# Designing a minibinder for a Salinivibrio HIT domain-containing protein

Target sequence: MSFVLHSRLAADSAYVGDFSLCQLRLAHADIGPWLLLIPRKQDIEEIHHLDDTEQHSLWQESAIVARCLERLFSPDKLNIAAIGNLVPQLHLHHVARFKTDPVWPNPIWGHLQVEHRPLEQAQPLIRQLRETLAASGLVVNG

Starting binder, 94 residues: MAEAIIEELKEAGFELLGDVEVHEGKDYSPGYIYVAEVPLIDPEGRRWALVVVQYEFTDKDGDDWLVTRALLVNQDNPDEDAKLIFERREKLER

Predicted starting complex, target first:
Amino acid sequence: MSFVLHSRLAADSAYVGDFSLCQLRLAHADIGPWLLLIPRKQDIEEIHHLDDTEQHSLWQESAIVARCLERLFSPDKLNIAAIGNLVPQLHLHHVARFKTDPVWPNPIWGHLQVEHRPLEQAQPLIRQLRETLAASGLVVNG
Amino acid sequence: MAEAIIEELKEAGFELLGDVEVHEGKDYSPGYIYVAEVPLIDPEGRRWALVVVQYEFTDKDGDDWLVTRALLVNQDNPDEDAKLIFERREKLER
């Protein structure tokens, strides 16, 4: 499948795996965890640029990610958003939120001042996500 | 900062593929205050991007830090993780 990932998304997150439509990535910022779903399609900047079938796939894959976050981390809330003024490639954020996190109850966008995980420290979490999501169709390439 | 890293990459045989893009100021996702994106091509013709970012954070002791990261992104393979080639952590004076 021909797909170009925006360099800022590639730099800001670690690869987790691929669903049928989206690539799943883990943001480096040490909050959440914070997952990104990115449709593997060229020139998609908004949800409605996807056709009806693709939009359905996006929401199904988002729900899979949301259930995974609930199961693994028992967050107080999930925040799910498509915010990308500076990085226009569509990426759907999924953030596990806790009442104890440093910016609660604010959204993380515009308020975040946390350390970013050293890249090697992401691997145990990535393995956990891969193991949990394999039954839901996540494939690891690369 | 980015300029010095670009020169080291040029010495390794990388070439600029296009214009350097720089953003300064608050970046809400993921909290960066500086981003430079530098498109590159290596001697084998592979496409890369050097991404240099700066962000601030406050640690648990209340100390403020400025972090600079430089990451090399393989633009021909979206499944390949970016390579951290430089990181500096600087404690900020209060």

Every structure and binding effect described here is a computed prediction, not a measurement.

## The strands facing target H116 and R8

Binder Y55, on strand 3, rests against target E115 and H116 and hydrogen-bonds to the H116 backbone. Is Y55F expected to keep, gain or lose binding relative to the starting design, our reference? Likely to keep it, so the reference stays. Phenylalanine gives up the hydrogen bond but preserves the packing, suggesting that the hydroxyl is dispensable.

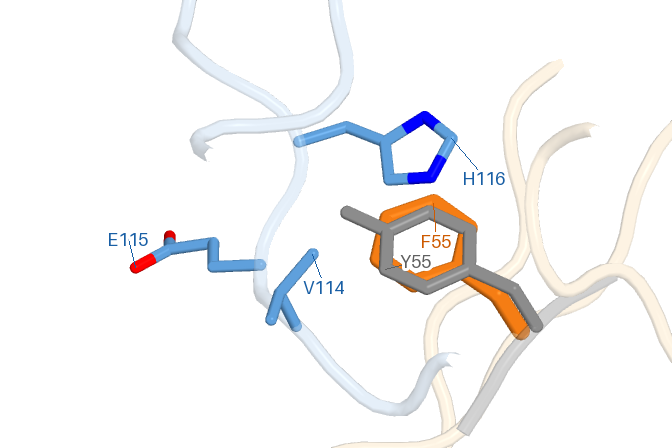
Y55F beside target V114, E115 and H116, with the old side chain gray, the new one orange and target residues blue. Throughout, dashed lines are the polar contacts of just the one model drawn; the description keeps to bonds found in a majority of the models.

Binder V35, on strand 2, lies against target R8. Would V35F together with Y55F be a step backward? Yes, predicted binding worsens. F35 still meets R8, but binder E37 stops packing there and F55 loses target E115. Since Y55F alone is tolerated, the bulky F35 is the likelier cause.

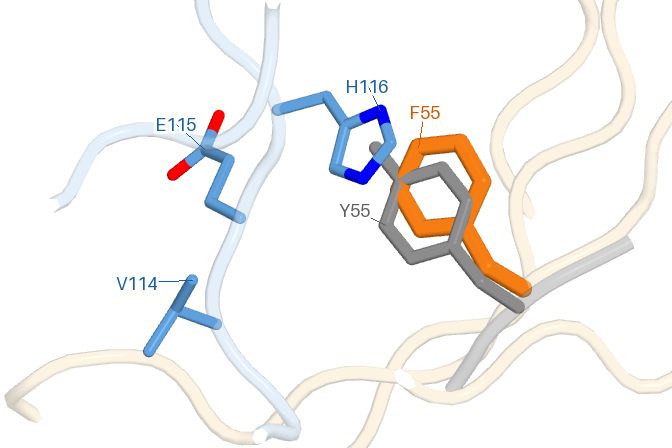
Y55F in the V35F/Y55F variant, with target V114, E115 and H116.

On strand 4, binder R69 hydrogen-bonds to the backbone of target H116 and R117. Is modelled binding worse or better with R69P? Neither; it is about unchanged, and the reference stands. Proline makes no lasting target contact, so the arginine's bonds apparently add little.

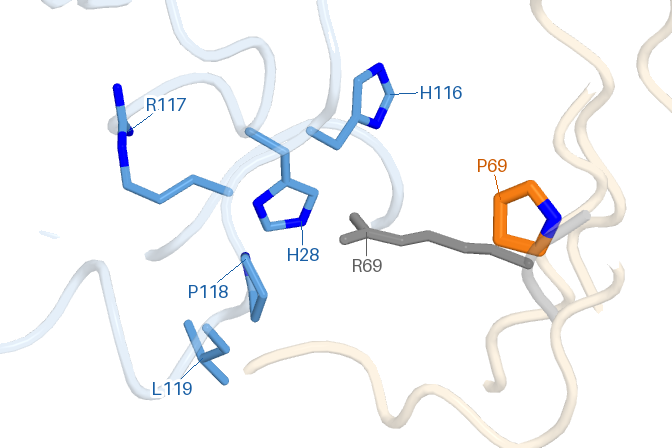
R69P with target H28, H116, R117, P118 and L119.

Return to binder V35 and its contact with target R8. How does predicted binding shift, if at all, with V35T? It hardly shifts, and we keep valine. Threonine only grazes R8, so this position seems to tolerate a looser contact better than extra bulk.

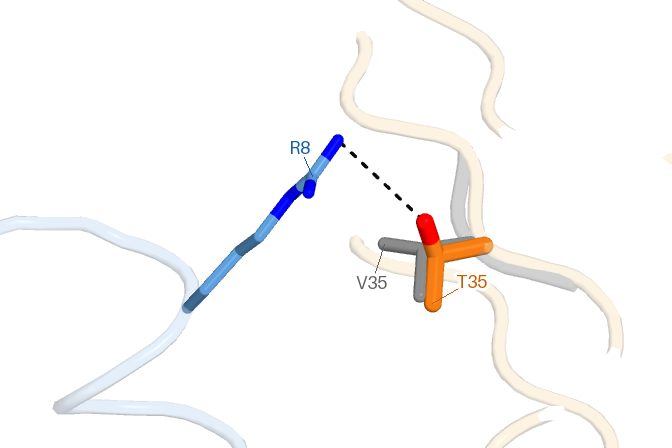
V35T next to target R8.

## The loops and the target's N-terminal region

In a binder loop, D79 packs against target Y15 and hydrogen-bonds to Q23, despite sitting near the like-charged D18. Binder D81 bonds to the Y15 backbone. Is the D79E/D81G variant predicted to be the better binder? No, predicted worse. E79 only brushes the target, G81 has no steady contact, and binder P78 loses its hold on target F3 and R25. The loop probably sits less snugly, though either mutation could be responsible.

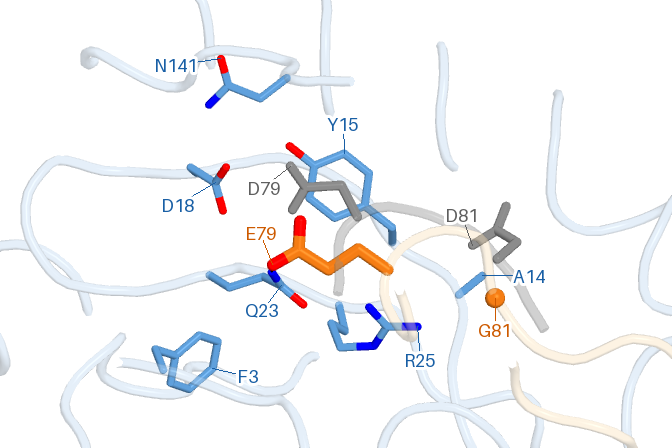
D79E and D81G with target F3, Y15, D18, Q23 and R25.

Binder V35 meets target R8, V51 meets S7 and A11, and V73 meets A10 and A11, all on one target helix. Does V35I/V51R/V73A reduce the predicted affinity? Yes, sharply, and the binder can no longer be placed with confidence. That leaves no contacts to interpret. A long, charged arginine may fit poorly against the small helix residues, but no mutation is isolated.

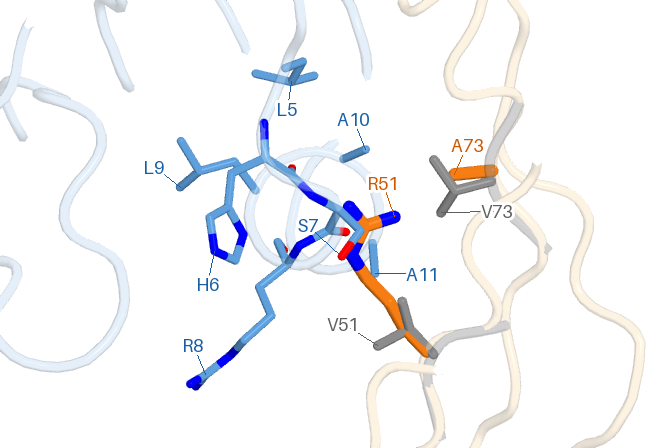
V51R and V73A, with the variant laid onto the earlier pose, beside target S7, R8, A10 and A11.

Binder loop residue P30 nestles against target D12, W34 and H116 and makes a backbone hydrogen bond to H116. Binder A82 skims target A10, A11 and L119. Should we expect P30D with A82T to keep, gain or lose binding? Likely to lose a great deal. D30 trades the proline's contacts for a salt bridge with target R8, while T82 has no stable partner. A carboxylate plausibly suits a site between an aspartate and a tryptophan badly, although A82T may contribute.

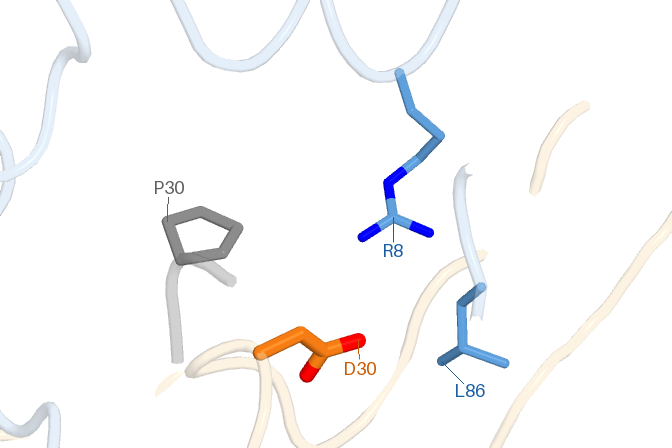
P30D with target R8 and L86, the old binder laid onto the new pose.

Binder Y55 covers target E115 and H116, while binder D79 engages Y15 and Q23. Would Y55L with D79G be a step backward? Yes, computed binding worsens. Leucine retains only H116, and glycine scarcely reaches Y15 or Q23. Any relief from removing the charge near target D18 seems outweighed by the lost contacts.

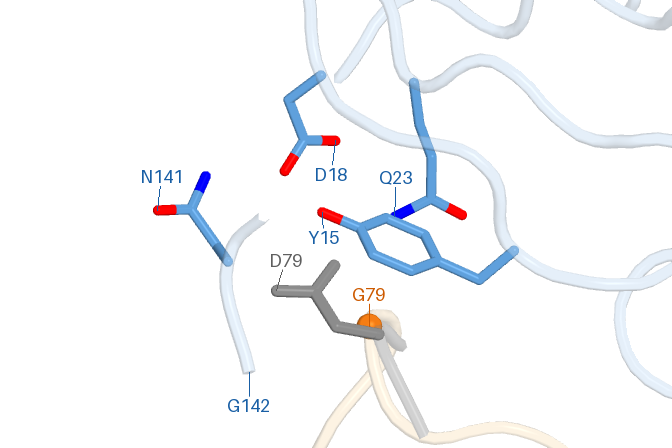
D79G with target Y15, D18, Q23 and N141.

Binder loop residue Y32 packs against target D12 and H116 and hydrogen-bonds to D12; binder V73 touches A10 and A11. Is predicted binding worse or better with Y32F/V73I? Worse. I73 adds target S7 to its contacts, but F32 has no steady contact at all. The hydroxyl may anchor this ring to D12, though crowding by isoleucine cannot be excluded.

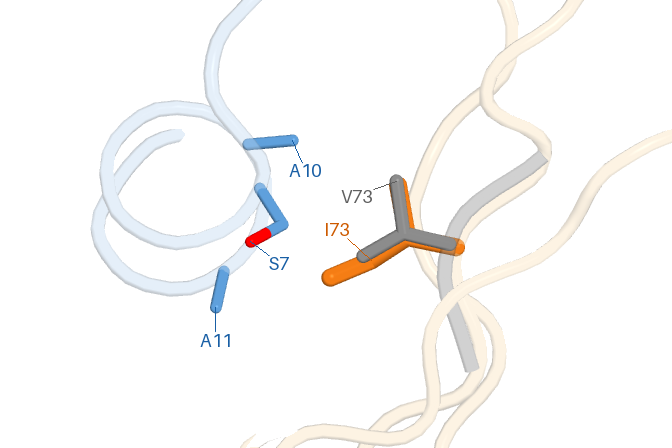
V73I against target S7, A10 and A11.

## The loop near target W109 and the neighboring strands

Binder loop residue K26 hardly reaches target Q113, whereas P30 sits against D12, W34 and H116. How does modelled binding shift with K26Y and P30M together? It shifts upward, and this variant becomes the reference. Y26 lies against target G110 and hydrogen-bonds to the backbone of H111 and L112. M30 keeps the D12 and W34 packing, and binder Y32 gains target R8. Engaging more of the target's loop while leaving position 30 nonpolar may explain the gain, which belongs to the pair.

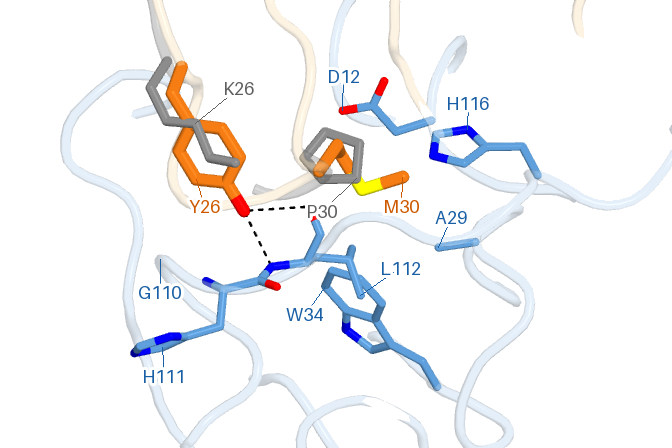
P30M and K26Y with target D12, W34, G110, H111, L112 and H116.

Binder Y26 now holds target residues 110–112, Y55 covers E115 and H116, and D81 bonds to the Y15 backbone. Is Y26V/Y55N/D81L predicted to be the better binder? No, predicted comparable, so it is not carried forward. N55 makes only glancing contact, but V26 finds target L86, L81 finds L119, and binder D79 forms a salt bridge with R25. Gains may offset losses, and neither tyrosine appears indispensable.

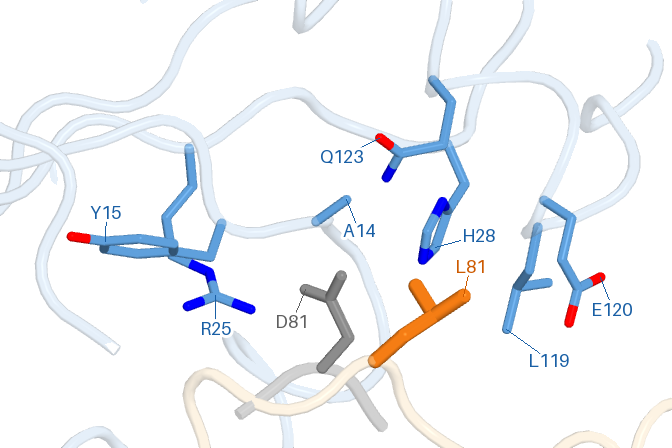
D81L with target Y15, R25, H28 and L119.

Binder L71, on strand 4, touches target A11. Does L71Y reduce the predicted affinity? No, affinity seems to increase, and Y71 joins the reference. The tyrosine still touches A11; elsewhere, binder Y28 gains packing against target I83 and W109, while binder R69 loses its bonds to the target backbone. The larger ring may adjust how the binder sits, but its own contacts do not explain the improvement.

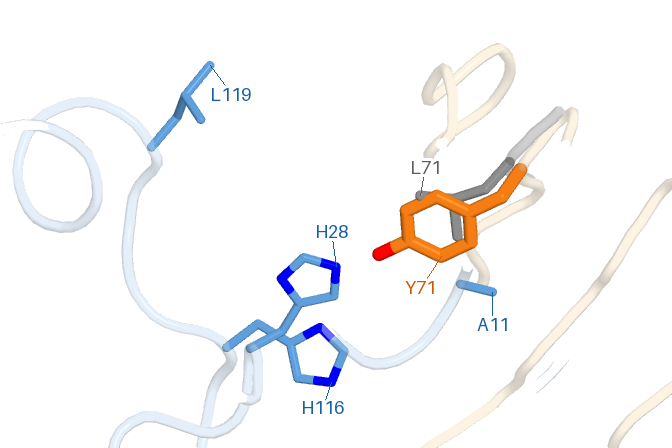
L71Y with target A11, H28, H116 and L119.

Binder loop residue Y28 lies against target I83, W109 and G110, with a backbone hydrogen bond to G110, and binder R69 rests on H116. Is Y28D/R69E expected to keep, gain or lose binding? Likely to lose it. E69 packs against and hydrogen-bonds to H116, but D28 only grazes target L86, W109 and G110. The likely cost is giving up the ring's packing with nothing to replace it, though the charge reversal at 69 may also matter.

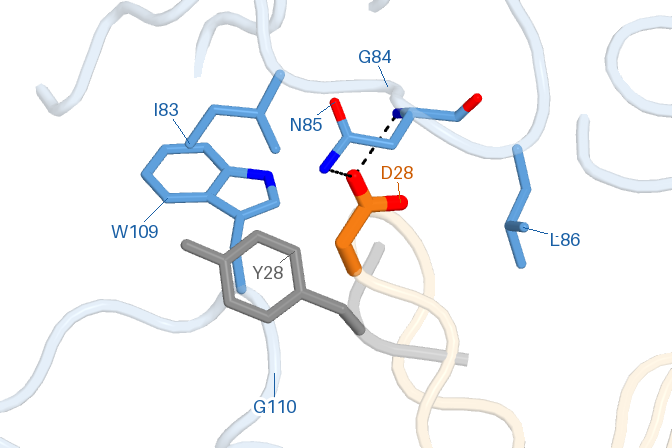
Y28D with target I83, G84, L86, W109 and G110.

Next along the loop, binder S29 lightly touches target W34, I83, G84, W109 and L112. Would S29P be a step backward? Yes, a large one in the prediction. Proline packs against target W34, H93 and W109, yet binder Y28 loses I83 and its backbone bond to G110. The rigid proline may force a loop shape that suits the neighboring tyrosine poorly.

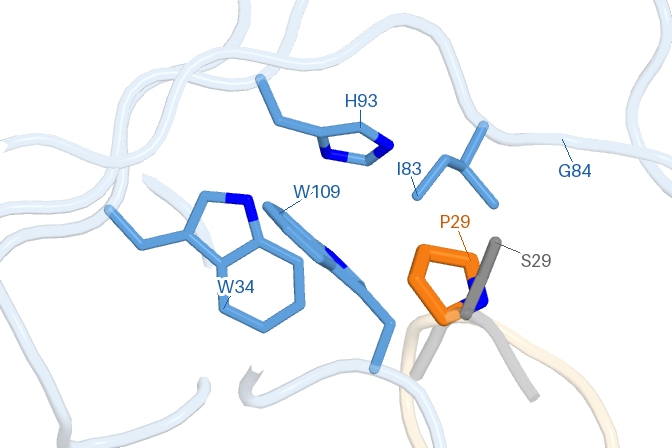
S29P with target W34, I83, G84, H93 and W109.

Binder M30 rests on target D12 and W34, and binder Y71 on A11. Is computed binding worse or better with M30D/Y71F? Worse. F71 keeps A11 and adds target H28. D30 forms a salt bridge with target R8, but leaves W34 and sits near the negative D12. Repulsion and lost packing would fit both variants carrying D30, although each has a second mutation.

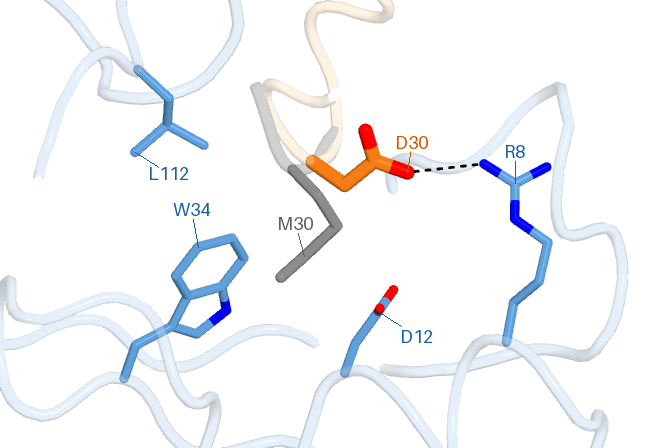
M30D with target R8, D12, W34 and L112.

Binder Y28 holds target I83, W109 and G110, S29 skims the surface around W109, and D81 bonds to the Y15 backbone. How does predicted binding shift with Y28D/S29P/D81N? It shifts upward, giving a new reference. D28 forms a salt bridge with target R8 as binder D27 gives one up, and P29 packs against W109. N81 keeps the Y15 bond and adds L119, while binder M30 gains a backbone bond to H116.

Y28D and S29P each appeared in a variant predicted to be worse, so context matters. Perhaps proline turns D28 toward R8, with no tyrosine left to displace, but the share due to D81N is unknown.

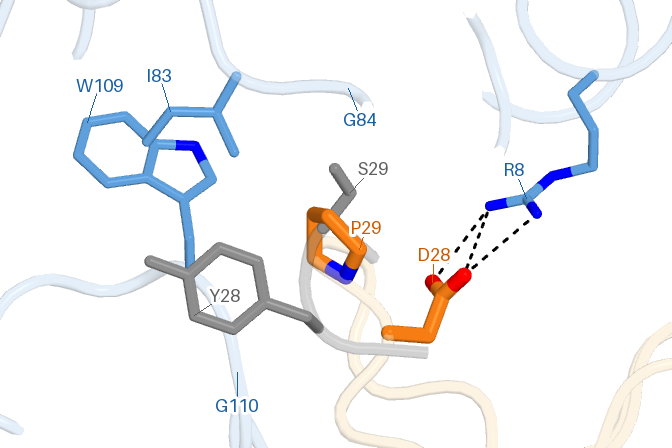
Y28D and S29P with target R8, I83, G84, W109 and G110.

## The interface as a whole

That variant is the best overall, carrying K26Y, Y28D, S29P, P30M, L71Y and D81N. It is predicted to bind far better than the starting design, with a confidently modelled interface.

Final binder: MAEAIIEELKEAGFELLGDVEVHEGYDDPMGYIYVAEVPLIDPEGRRWALVVVQYEFTDKDGDDWLVTRAYLVNQDNPDENAKLIFERREKLER

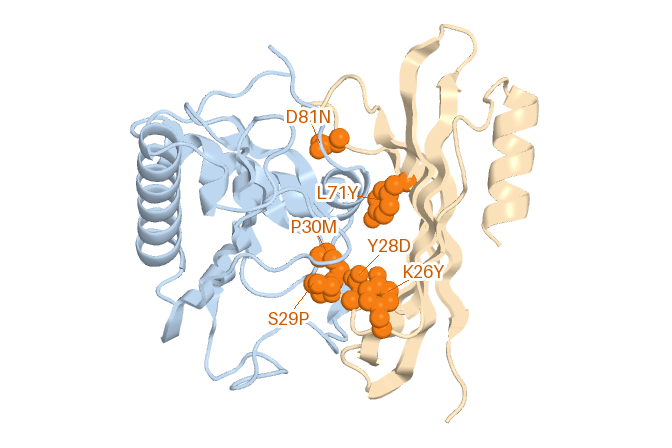
The final complex, with the target pale blue, the binder pale orange and side chains that differ from the start as orange spheres.

What does this target want? The predictions favor a binder loop that reaches target R8, D12, W34 and W109 together. That means a nonpolar residue at binder position 30, tyrosine at 32 to bond with D12, and tyrosine at 26, although valine is tolerated there alongside other mutations. D28 and P29 are favored as a set with N81.

Against the target's S7–A11 helix, the predictions favor compact side chains at binder positions 35, 51 and 73, where valine remains, and tyrosine at 71. At the edge of the interface, they favor retaining binder P78 and D79 against target F3, Y15, Q23 and R25, with asparagine at 81. Binder positions 55 and 69, facing target H116, appear more forgiving.

The predictions argue against aspartate at binder position 30, a large ring at 35, and proline at 29 while tyrosine remains at 28. Arginine at 51, phenylalanine at 32 and glycine at 79 or 81 also deserve caution, though each is seen only in combination.